# Reading a Nanobody Interface on NblA: Substitutions in CDR1, CDR2 and CDR3

## The starting design and how it sits

The target is the phycobilisome degradation protein NblA from Oscillatoria, a small protein that helps cyanobacteria dismantle their light-harvesting antennae. The binder is a nanobody. Every structure and every outcome described here is computed, not measured, and whether any of these designs really binds is unknown. Residue numbers simply count along each chain as shown.

Target sequence: MISDIIKQVLQTGYLSVTTEQKLRLMFENCSTLEELDALSDLQEAILSGQVTRDLCVNAYERGSVAVE

Starting design: QVQLQESGGGLVAAGGSLRLSCAASGNISSIRMMGWYRQAPGKERELVASILSIGFTIYADSVKGRFTISRDNAKNTVYLAMASLKPEDTAVYYCAAIRRGGGGGPVDSEEAYNYWGQGTQVTVSS

Computed backbone of the complex, before any changes:
């Protein structure tokens, strides 16, 4: 589920807006401790530059921008 | 070993706002998720909000739209901005964290959290 999606993102090196939103919704509804480890791998890959996060995804488009 | 230190609790009038902070120290590389639980007198401890370093969040239904969780990855600090506070928000608020290497189970269960702070009191007067 989440881990399969993360494996694909790690292989391609790119995290699209659509894929990130899918992961976010899956995390919000039903996540396990195993899937947290996979999400942590994704976090490390983004920080290291192995995965490029889509820069067009600003906070304002994710429903939290108005809080600023 | 991880230490969690809450701050920012206090007394606030209904309708007011308050911001809690939780700073993590120690072996922080083992932390996968941080969040807030609360326990009101006579009630079970409940999840309020949690956040991953990539910004994915979970909120309890009772706080959606009023509370915002955020994270400063450089400081390993998580914040809970509480607005439109109600007397029923009165509780001890606990910072909690999940470490890597856990087994199965839901991430929103109390049992998933390996590290707990000492708690900070939030009191909302009517």

The nanobody rests on the target's helices, using all three of its loops. The target offers a greasy strip, including Phe27, Leu33, Leu36 and Leu39, edged by polar and charged residues such as Arg24, Asp37 and Gln43.

In CDR1, binder Met33 packs against target Phe27 and Leu36. In CDR2, binder Leu52, Phe56 and Ile58 all reach Phe27, and Phe56 also covers Glu20, Leu23, Arg24 and Leu39. Next to them, binder Ser53 hydrogen-bonds to Gln43. In CDR3, binder Ile98 and Val107 lie on Leu33 and Leu36, Arg100 forms a salt bridge with Asp41, and the backbones of Gly105 and Val107 pair with those of target Leu33 and Ser31.

## R32N + V107L

What happens if CDR1 Arg32 becomes asparagine while CDR3 Val107 becomes leucine? Predicted affinity is essentially unchanged, so the starting design remains the current lead.

Arg32 lies near target Asp37, Ser40 and Gln43 without firm contact. Asn32 packs on Leu36, and its side chain hydrogen-bonds to Ser40. Leu107 keeps Val107's contacts with Ser31, Thr32, Leu33 and Leu36, including the backbone pairing with Ser31, and adds Phe27. These extra contacts bring no visible gain, and the pair cannot show whether one substitution offsets the other.

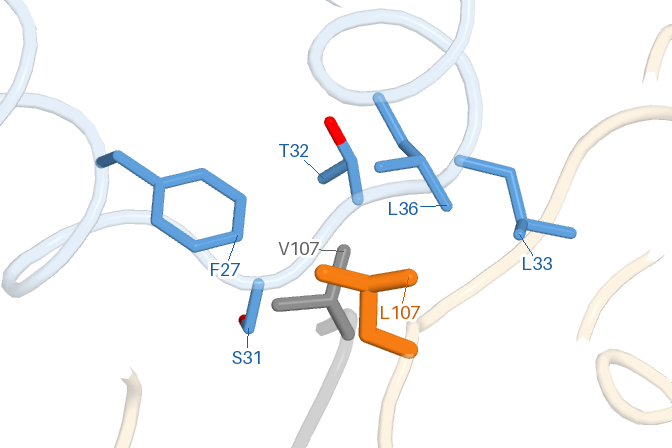
Close-up of V107L with target residues Phe27, Ser31, Thr32, Leu33 and Leu36; the old side chain is gray, the new one orange and the target blue. Throughout, dashed lines are the polar contacts of just the one model drawn; the description keeps to bonds found in a majority of the models.

## L52A + S53A

Can two neighboring CDR2 residues, Leu52 and Ser53, both be cut back to alanine? Predicted affinity is higher, and this design becomes the current lead.

Leu52 packed on target Phe27, Leu36 and Leu39; Ala52 only grazes the first two. Ser53 hydrogen-bonded to Gln43 through both backbone and side chain, while Ala53 merely sits near it. The one gain is next door, where binder Ile54 now packs on Leu42. The listed contacts do not explain the improvement, since more are lost than won. The two substitutions also arrive together, so neither can claim the result.

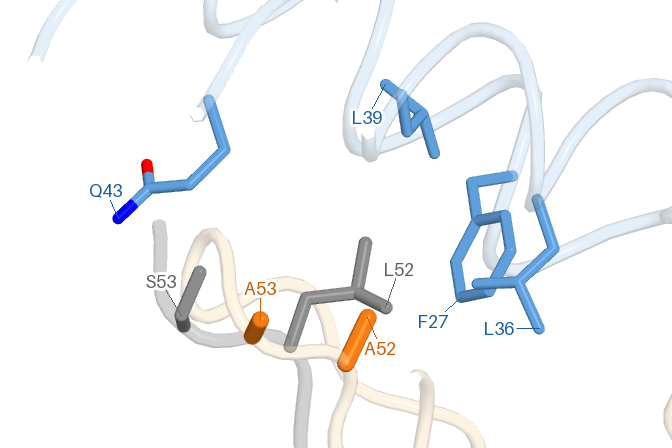
Close-up of L52A + S53A with target residues Phe27, Leu36, Leu39 and Gln43.

## G55L + V107L + A112T

How does the interface respond to leucine at CDR2 Gly55, leucine at CDR3 Val107 and threonine at CDR3 Ala112? Predicted affinity is lower, and the current lead stays in place.

Before the change, the backbone of Gly55 hydrogen-bonds to target Arg24, Val107 covers Ser31, Thr32, Leu33 and Leu36, and Ala112 packs on Leu33. For the new design, the model gives no placement reliable enough to read contacts from. All three side chains grow, so crowding is one possible reason, but which of them matters is unknown.

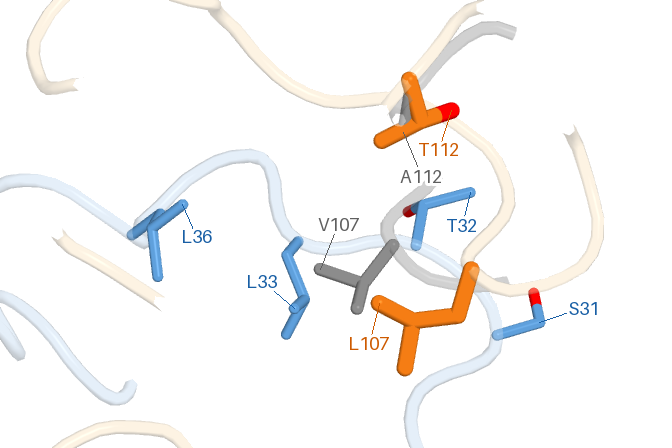
Close-up of V107L + A112T with target residues Ser31, Thr32, Leu33 and Leu36.

## I54G + I58F + V107N

What if CDR2 loses Ile54 to glycine and swaps Ile58 for phenylalanine, while CDR3 Val107 becomes asparagine? Predicted affinity is much lower, and the current lead is kept.

Ile54 packs on target Leu42 and Gln43, Ile58 on Phe27, and Val107 on the stretch from Ser31 to Leu33 plus Leu36. The new design again has no trustworthy modelled placement, so its contacts cannot be compared. Two of the substitutions remove greasy surface, glycine by having no side chain and asparagine by being polar, which plausibly hurts on such a hydrophobic strip. The share of each remains open.

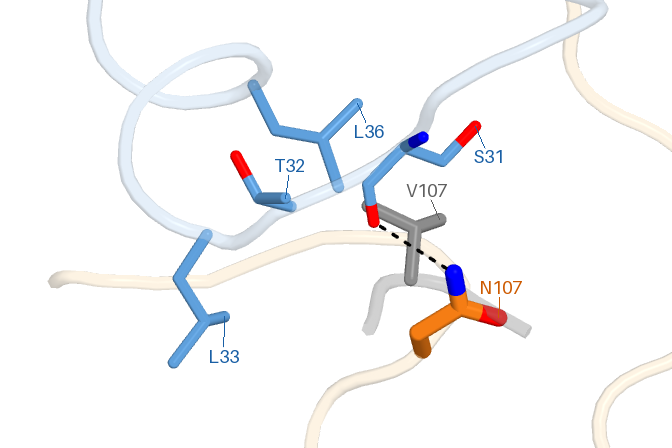
Close-up of V107N with target residues Ser31, Thr32, Leu33 and Leu36.

## G103I

Does a bulky, greasy isoleucine at CDR3 Gly103 find something to hold? Predicted affinity is about the same, and the current lead does not change.

Gly103 lies beside target Leu33 with little contact. Ile103 comes near Leu33 and Glu34 but settles firmly on neither. Meanwhile, the hydrogen bond from the backbone of binder Gly55 to Arg24 disappears. A likely reading is that the added greasy surface gains little because it has no close partner.

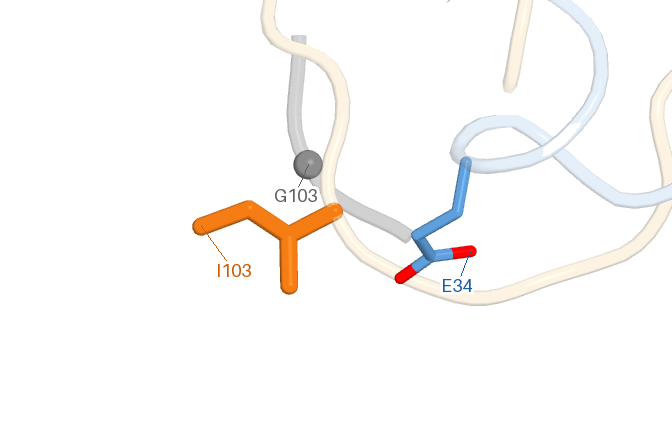
Close-up of G103I with target residue Glu34.

## G105T

What does a threonine side chain add at CDR3 Gly105, where the binder has only backbone to offer? Predicted affinity is higher, and this design becomes the current lead.

Gly105 pairs backbone to backbone with target Leu33. Thr105 keeps that pairing and also packs its side chain on Leu33. Nearby, the backbone of binder Gly102 now hydrogen-bonds to Asp37, and that of Gly103 pairs with Leu33 and Glu34. As this is a single substitution, the gain belongs to it, probably because the methyl group of threonine suits a leucine neighbor.

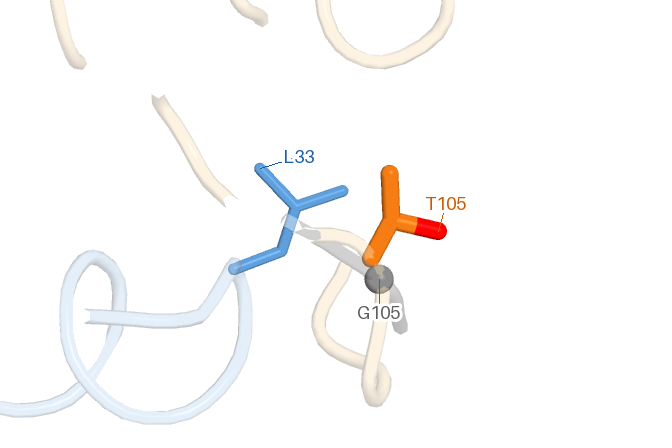
Close-up of G105T with target residue Leu33.

## I58M + V107Q

Can CDR2 Ile58 become methionine and CDR3 Val107 become glutamine? Predicted affinity is lower, and the current lead holds.

Ile58 packs on target Phe27, whereas Met58 only skims Phe27 and Glu28. Val107 covers Phe27, Ser31, Thr32, Leu33 and Leu36. Gln107 adds side-chain hydrogen bonds to Ser31 and to the backbone of Phe27, but packs only on Phe27 and Ser31. Binder Arg32 gains a salt bridge with Asp37, while the Gly102 backbone bond to Asp37 is lost. The new polar bonds may not repay the lost greasy contact, though the two substitutions cannot be separated.

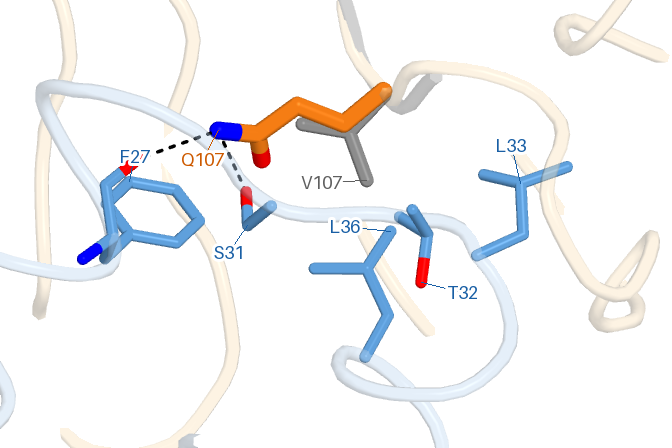
Close-up of V107Q with target residues Phe27, Ser31, Thr32, Leu33 and Leu36.

## A52L + G101S + G104S

What if leucine returns at CDR2 position 52 while two CDR3 glycines, Gly101 and Gly104, become serine? Predicted affinity is lower, so the current lead remains.

Ala52 barely meets target Phe27 and Leu36, while Leu52 packs on both and on Leu39. The serines change little: Ser101 sits near Leu33 and Asp37, and Ser104 near Thr32, much as the glycines did. Binder Ile54 gains a backbone bond to Gln43 but gives up its packing on Leu42. Contacts mostly increase, so they do not explain the drop, and no single substitution can be blamed.

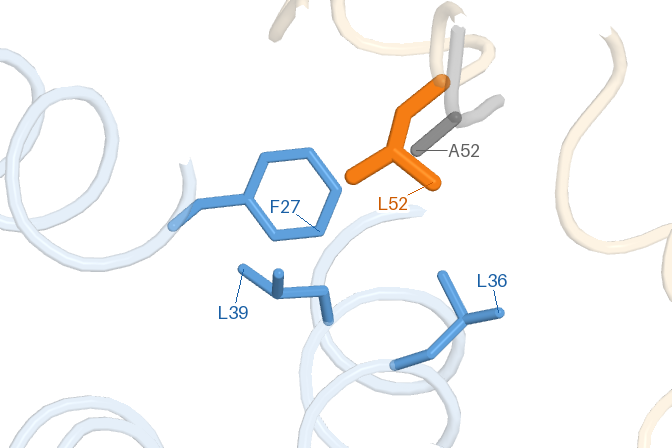
Close-up of A52L with target residues Phe27, Leu36 and Leu39.

## A53L + I98Q

How does the design fare with leucine at CDR2 Ala53 and glutamine at CDR3 Ile98? Predicted affinity is lower, and the current lead stands.

Ala53 sits lightly by target Gln43, and Leu53 does no better, brushing Ser40 and Gln43. Ile98 packs on Leu33 and Leu36, but Gln98 hardly meets either. Binder Arg32 gains a salt bridge with Asp37 and contacts with Leu33, while the backbone bonds from Gly55 to Arg24 and from Gly102 to Asp37 vanish. Putting polar glutamine between two leucines is a plausible cost, although A53L may contribute too.

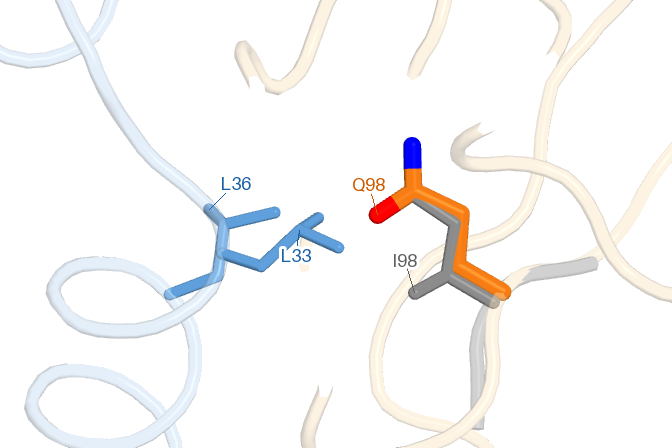
Close-up of I98Q with target residues Leu33 and Leu36.

## I54L + G55D + G104R

What follows from reshaping the CDR2 tip with leucine at Ile54 and aspartate at Gly55, plus arginine at CDR3 Gly104? Predicted affinity is higher, and this design becomes the current lead.

Ile54 packs on target Leu42 and Gln43; Leu54 covers these plus Leu39 and Arg53, and its backbone bond moves from Arg53 to Gln43. Asp55 keeps the backbone bond to Arg24, and its negative charge plausibly suits that positive neighbor. Arg104, like Gly104, has only slight contact with Thr32. Binder Ala52 now packs on Phe27, and Ala53 on Leu39 and Gln43. The credit belongs to the trio, not to any one member.

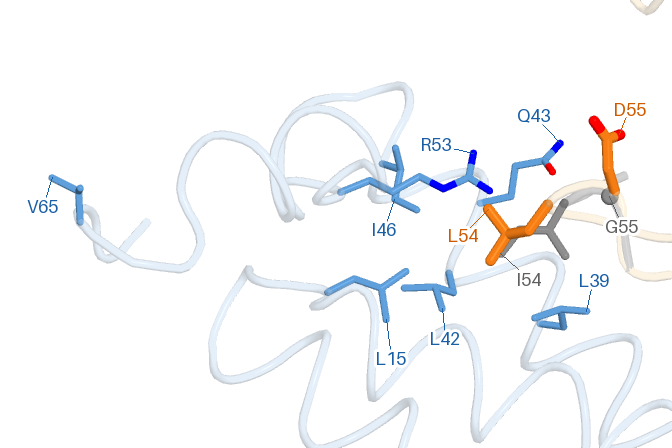
Close-up of I54L + G55D with target residues Leu15, Leu39, Leu42, Gln43, Ile46, Arg53 and Val65.

## A52L + T105E

Can CDR2 Ala52 become leucine while CDR3 Thr105 becomes glutamate? Predicted affinity is much lower, and the current lead is retained.

Leu52 extends Ala52's contact with target Phe27 to Leu36 and Leu39. Glu105 keeps both the backbone pairing and the packing on Leu33. Elsewhere, binder Met33 and Ile58 lose their packing on Phe27, and Asp55 loses its backbone bond to Arg24. Glutamate also brings a negative charge close to target Glu34, a likely source of repulsion, but A52L may share the blame.

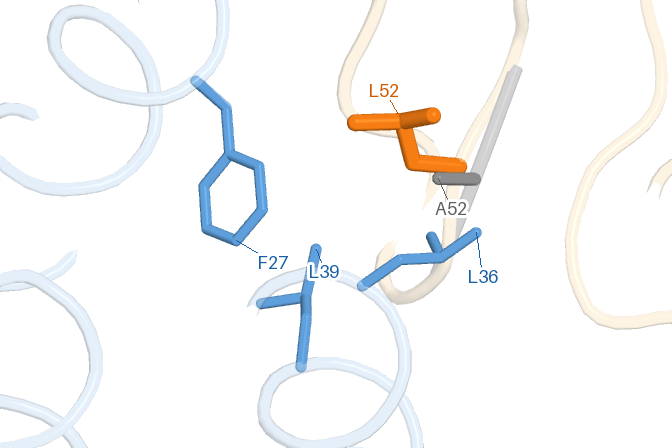
Close-up of A52L with target residues Phe27, Leu36 and Leu39.

## R32N

What does asparagine do at CDR1 Arg32 when it is the only change? Predicted affinity is lower, and the current lead stays.

Arg32 packs on target Leu36. Asn32 does too, and its side chain also hydrogen-bonds to Asp37 and Ser40. Binder Leu54 gains packing on Ile46 and a backbone bond to Arg24. The contact list therefore looks richer, not poorer. One possible cost is the loss of a positive charge near acidic Asp37. Still, the same substitution made no clear difference alongside V107L in the starting design, so its effect may depend on its surroundings.

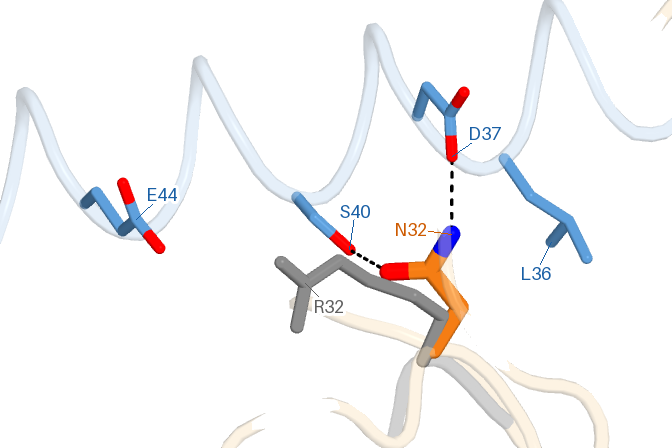
Close-up of R32N with target residues Leu36, Asp37, Ser40 and Glu44.

## A52V + G102N + R104E

What if CDR2 Ala52 becomes valine, while in CDR3 Gly102 becomes asparagine and Arg104 becomes glutamate? Predicted affinity is much lower, and the current lead is unchanged.

Val52 keeps Ala52's packing on target Phe27 and adds Leu36. Asn102 loses the backbone hydrogen bond that Gly102 makes to Asp37, and binder Gly103 loses its backbone pairing with Leu33. Glu104 stays near Thr32, as Arg104 did, but with the opposite charge. The weakened CDR3 backbone bonding probably contributes, though the three substitutions cannot be told apart.

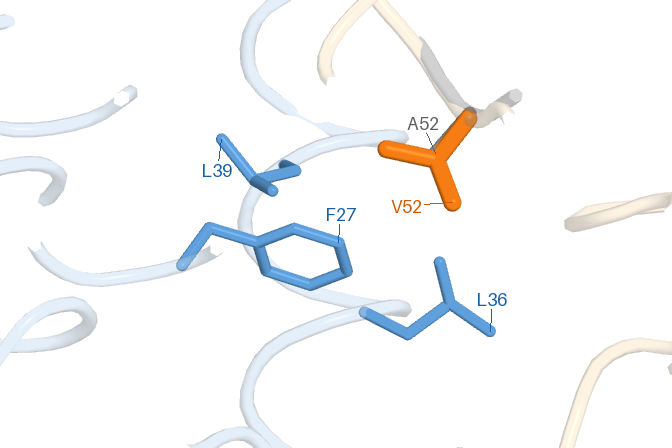
Close-up of A52V with target residues Phe27, Leu36 and Leu39.

## G103N

Will a small polar side chain be accepted at CDR3 Gly103? Predicted affinity is lower, and the current lead is kept.

The backbone of Gly103 pairs with target Leu33 and Glu34. Asn103 preserves both pairings and adds packing on Leu33, while binder Leu54 gains packing on Ile46. Nothing listed is lost, so the contacts do not explain the drop. Because the substitution stands alone, the drop does belong to it.

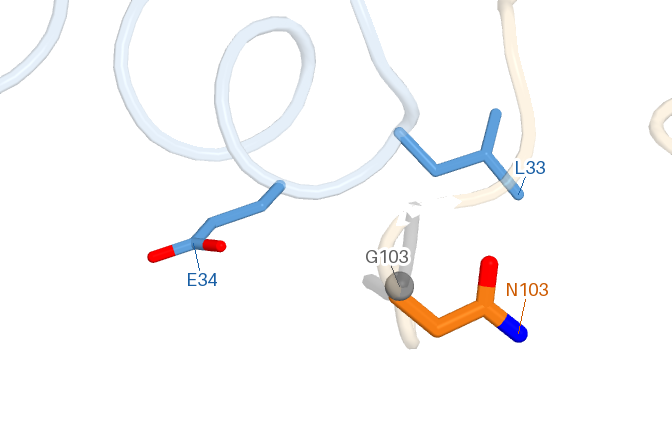
Close-up of G103N with target residues Leu33 and Glu34.

## I98L + R100K

Are two conservative CDR3 swaps, Ile98 to leucine and Arg100 to lysine, tolerated? Predicted affinity is much lower, and the current lead remains.

Leu98 packs on target Leu33 and Leu36, exactly as Ile98 does. Lys100 packs on Asp37, which Arg100 only approaches, and it keeps the positive charge. Binder Leu54 gains contacts with Arg24 and Ile46, but Gly103 loses its backbone pairing with Leu33. That loss may matter, yet it seems small beside so large a drop, and the two substitutions are not separated.

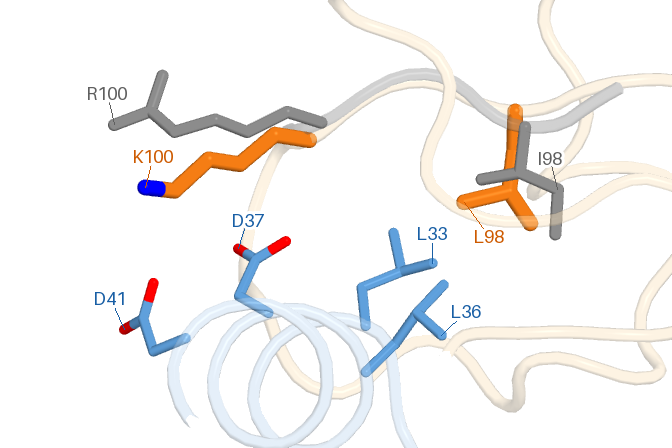
Close-up of I98L + R100K with target residues Leu33, Leu36, Asp37 and Asp41.

## F56Y + I58R + G101N

How does the interface take tyrosine at CDR2 Phe56, arginine at CDR2 Ile58 and asparagine at CDR3 Gly101? Predicted affinity is much lower, and the current lead stays.

Tyr56 touches the same target residues as Phe56: Glu20, Leu23, Arg24, Phe27 and Leu39. Arg58 still packs on Phe27, and its side chain hydrogen-bonds to the backbone of Phe27 and Glu28. Asn101, like Gly101, stays on the fringe near Asp37. All three substitutions add polar groups, which may be costly where the surface is greasy, but the contacts alone do not account for the fall.

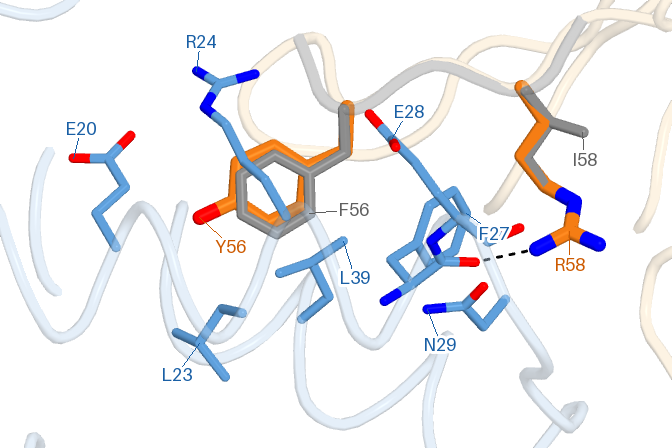
Close-up of F56Y + I58R with target residues Glu20, Leu23, Arg24, Phe27, Glu28, Asn29 and Leu39.

## The best design

The best design is the lead carrying L52A + S53A, G105T and I54L + G55D + G104R. Its predicted affinity is much higher than that of the starting design, and confidence in its modelled interface is moderate.

Final design: QVQLQESGGGLVAAGGSLRLSCAASGNISSIRMMGWYRQAPGKERELVASIAALDFTIYADSVKGRFTISRDNAKNTVYLAMASLKPEDTAVYYCAAIRRGGGRTPVDSEEAYNYWGQGTQVTVSS

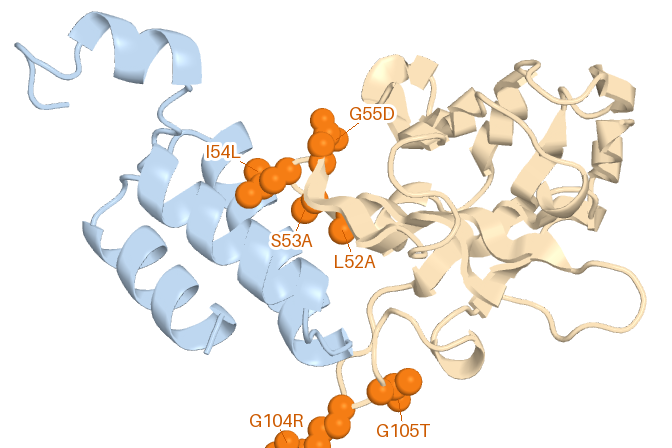
The whole final complex, with the target pale blue, the binder pale orange and the side chains that differ from the start shown as orange spheres.

## What this target wants from a binder

The predictions favor a greasy core. Binder Met33, Phe56, Ile58, Ile98 and Val107 cover the strip around target Phe27, Leu33 and Leu36. No replacement tried at 56, 58, 98 or 107 raises predicted affinity, though each was tested only alongside other substitutions.

At 52 and 53, small alanines are favored. Designs with a larger residue at either position score lower in the predictions, again always in company. At the CDR2 tip, Leu54 over Leu42 and Gln43, with Asp55 near Arg24, belongs to a favorable set that also includes Arg104.

In CDR3, threonine at 105 has the clearest support, while glutamate there appears only in a much weaker predicted design. Glycine is the safer choice at 103: asparagine lowers predicted affinity, and isoleucine, tried before Thr105 was present, gains nothing. Arginine at 32 is preferred in the later lead.

Avoid placing polar groups on the greasy strip, adding negative charge near Glu34, or disturbing the CDR3 backbone pairing. Above all, do not simply count contacts: several designs gain them while their predicted affinity falls.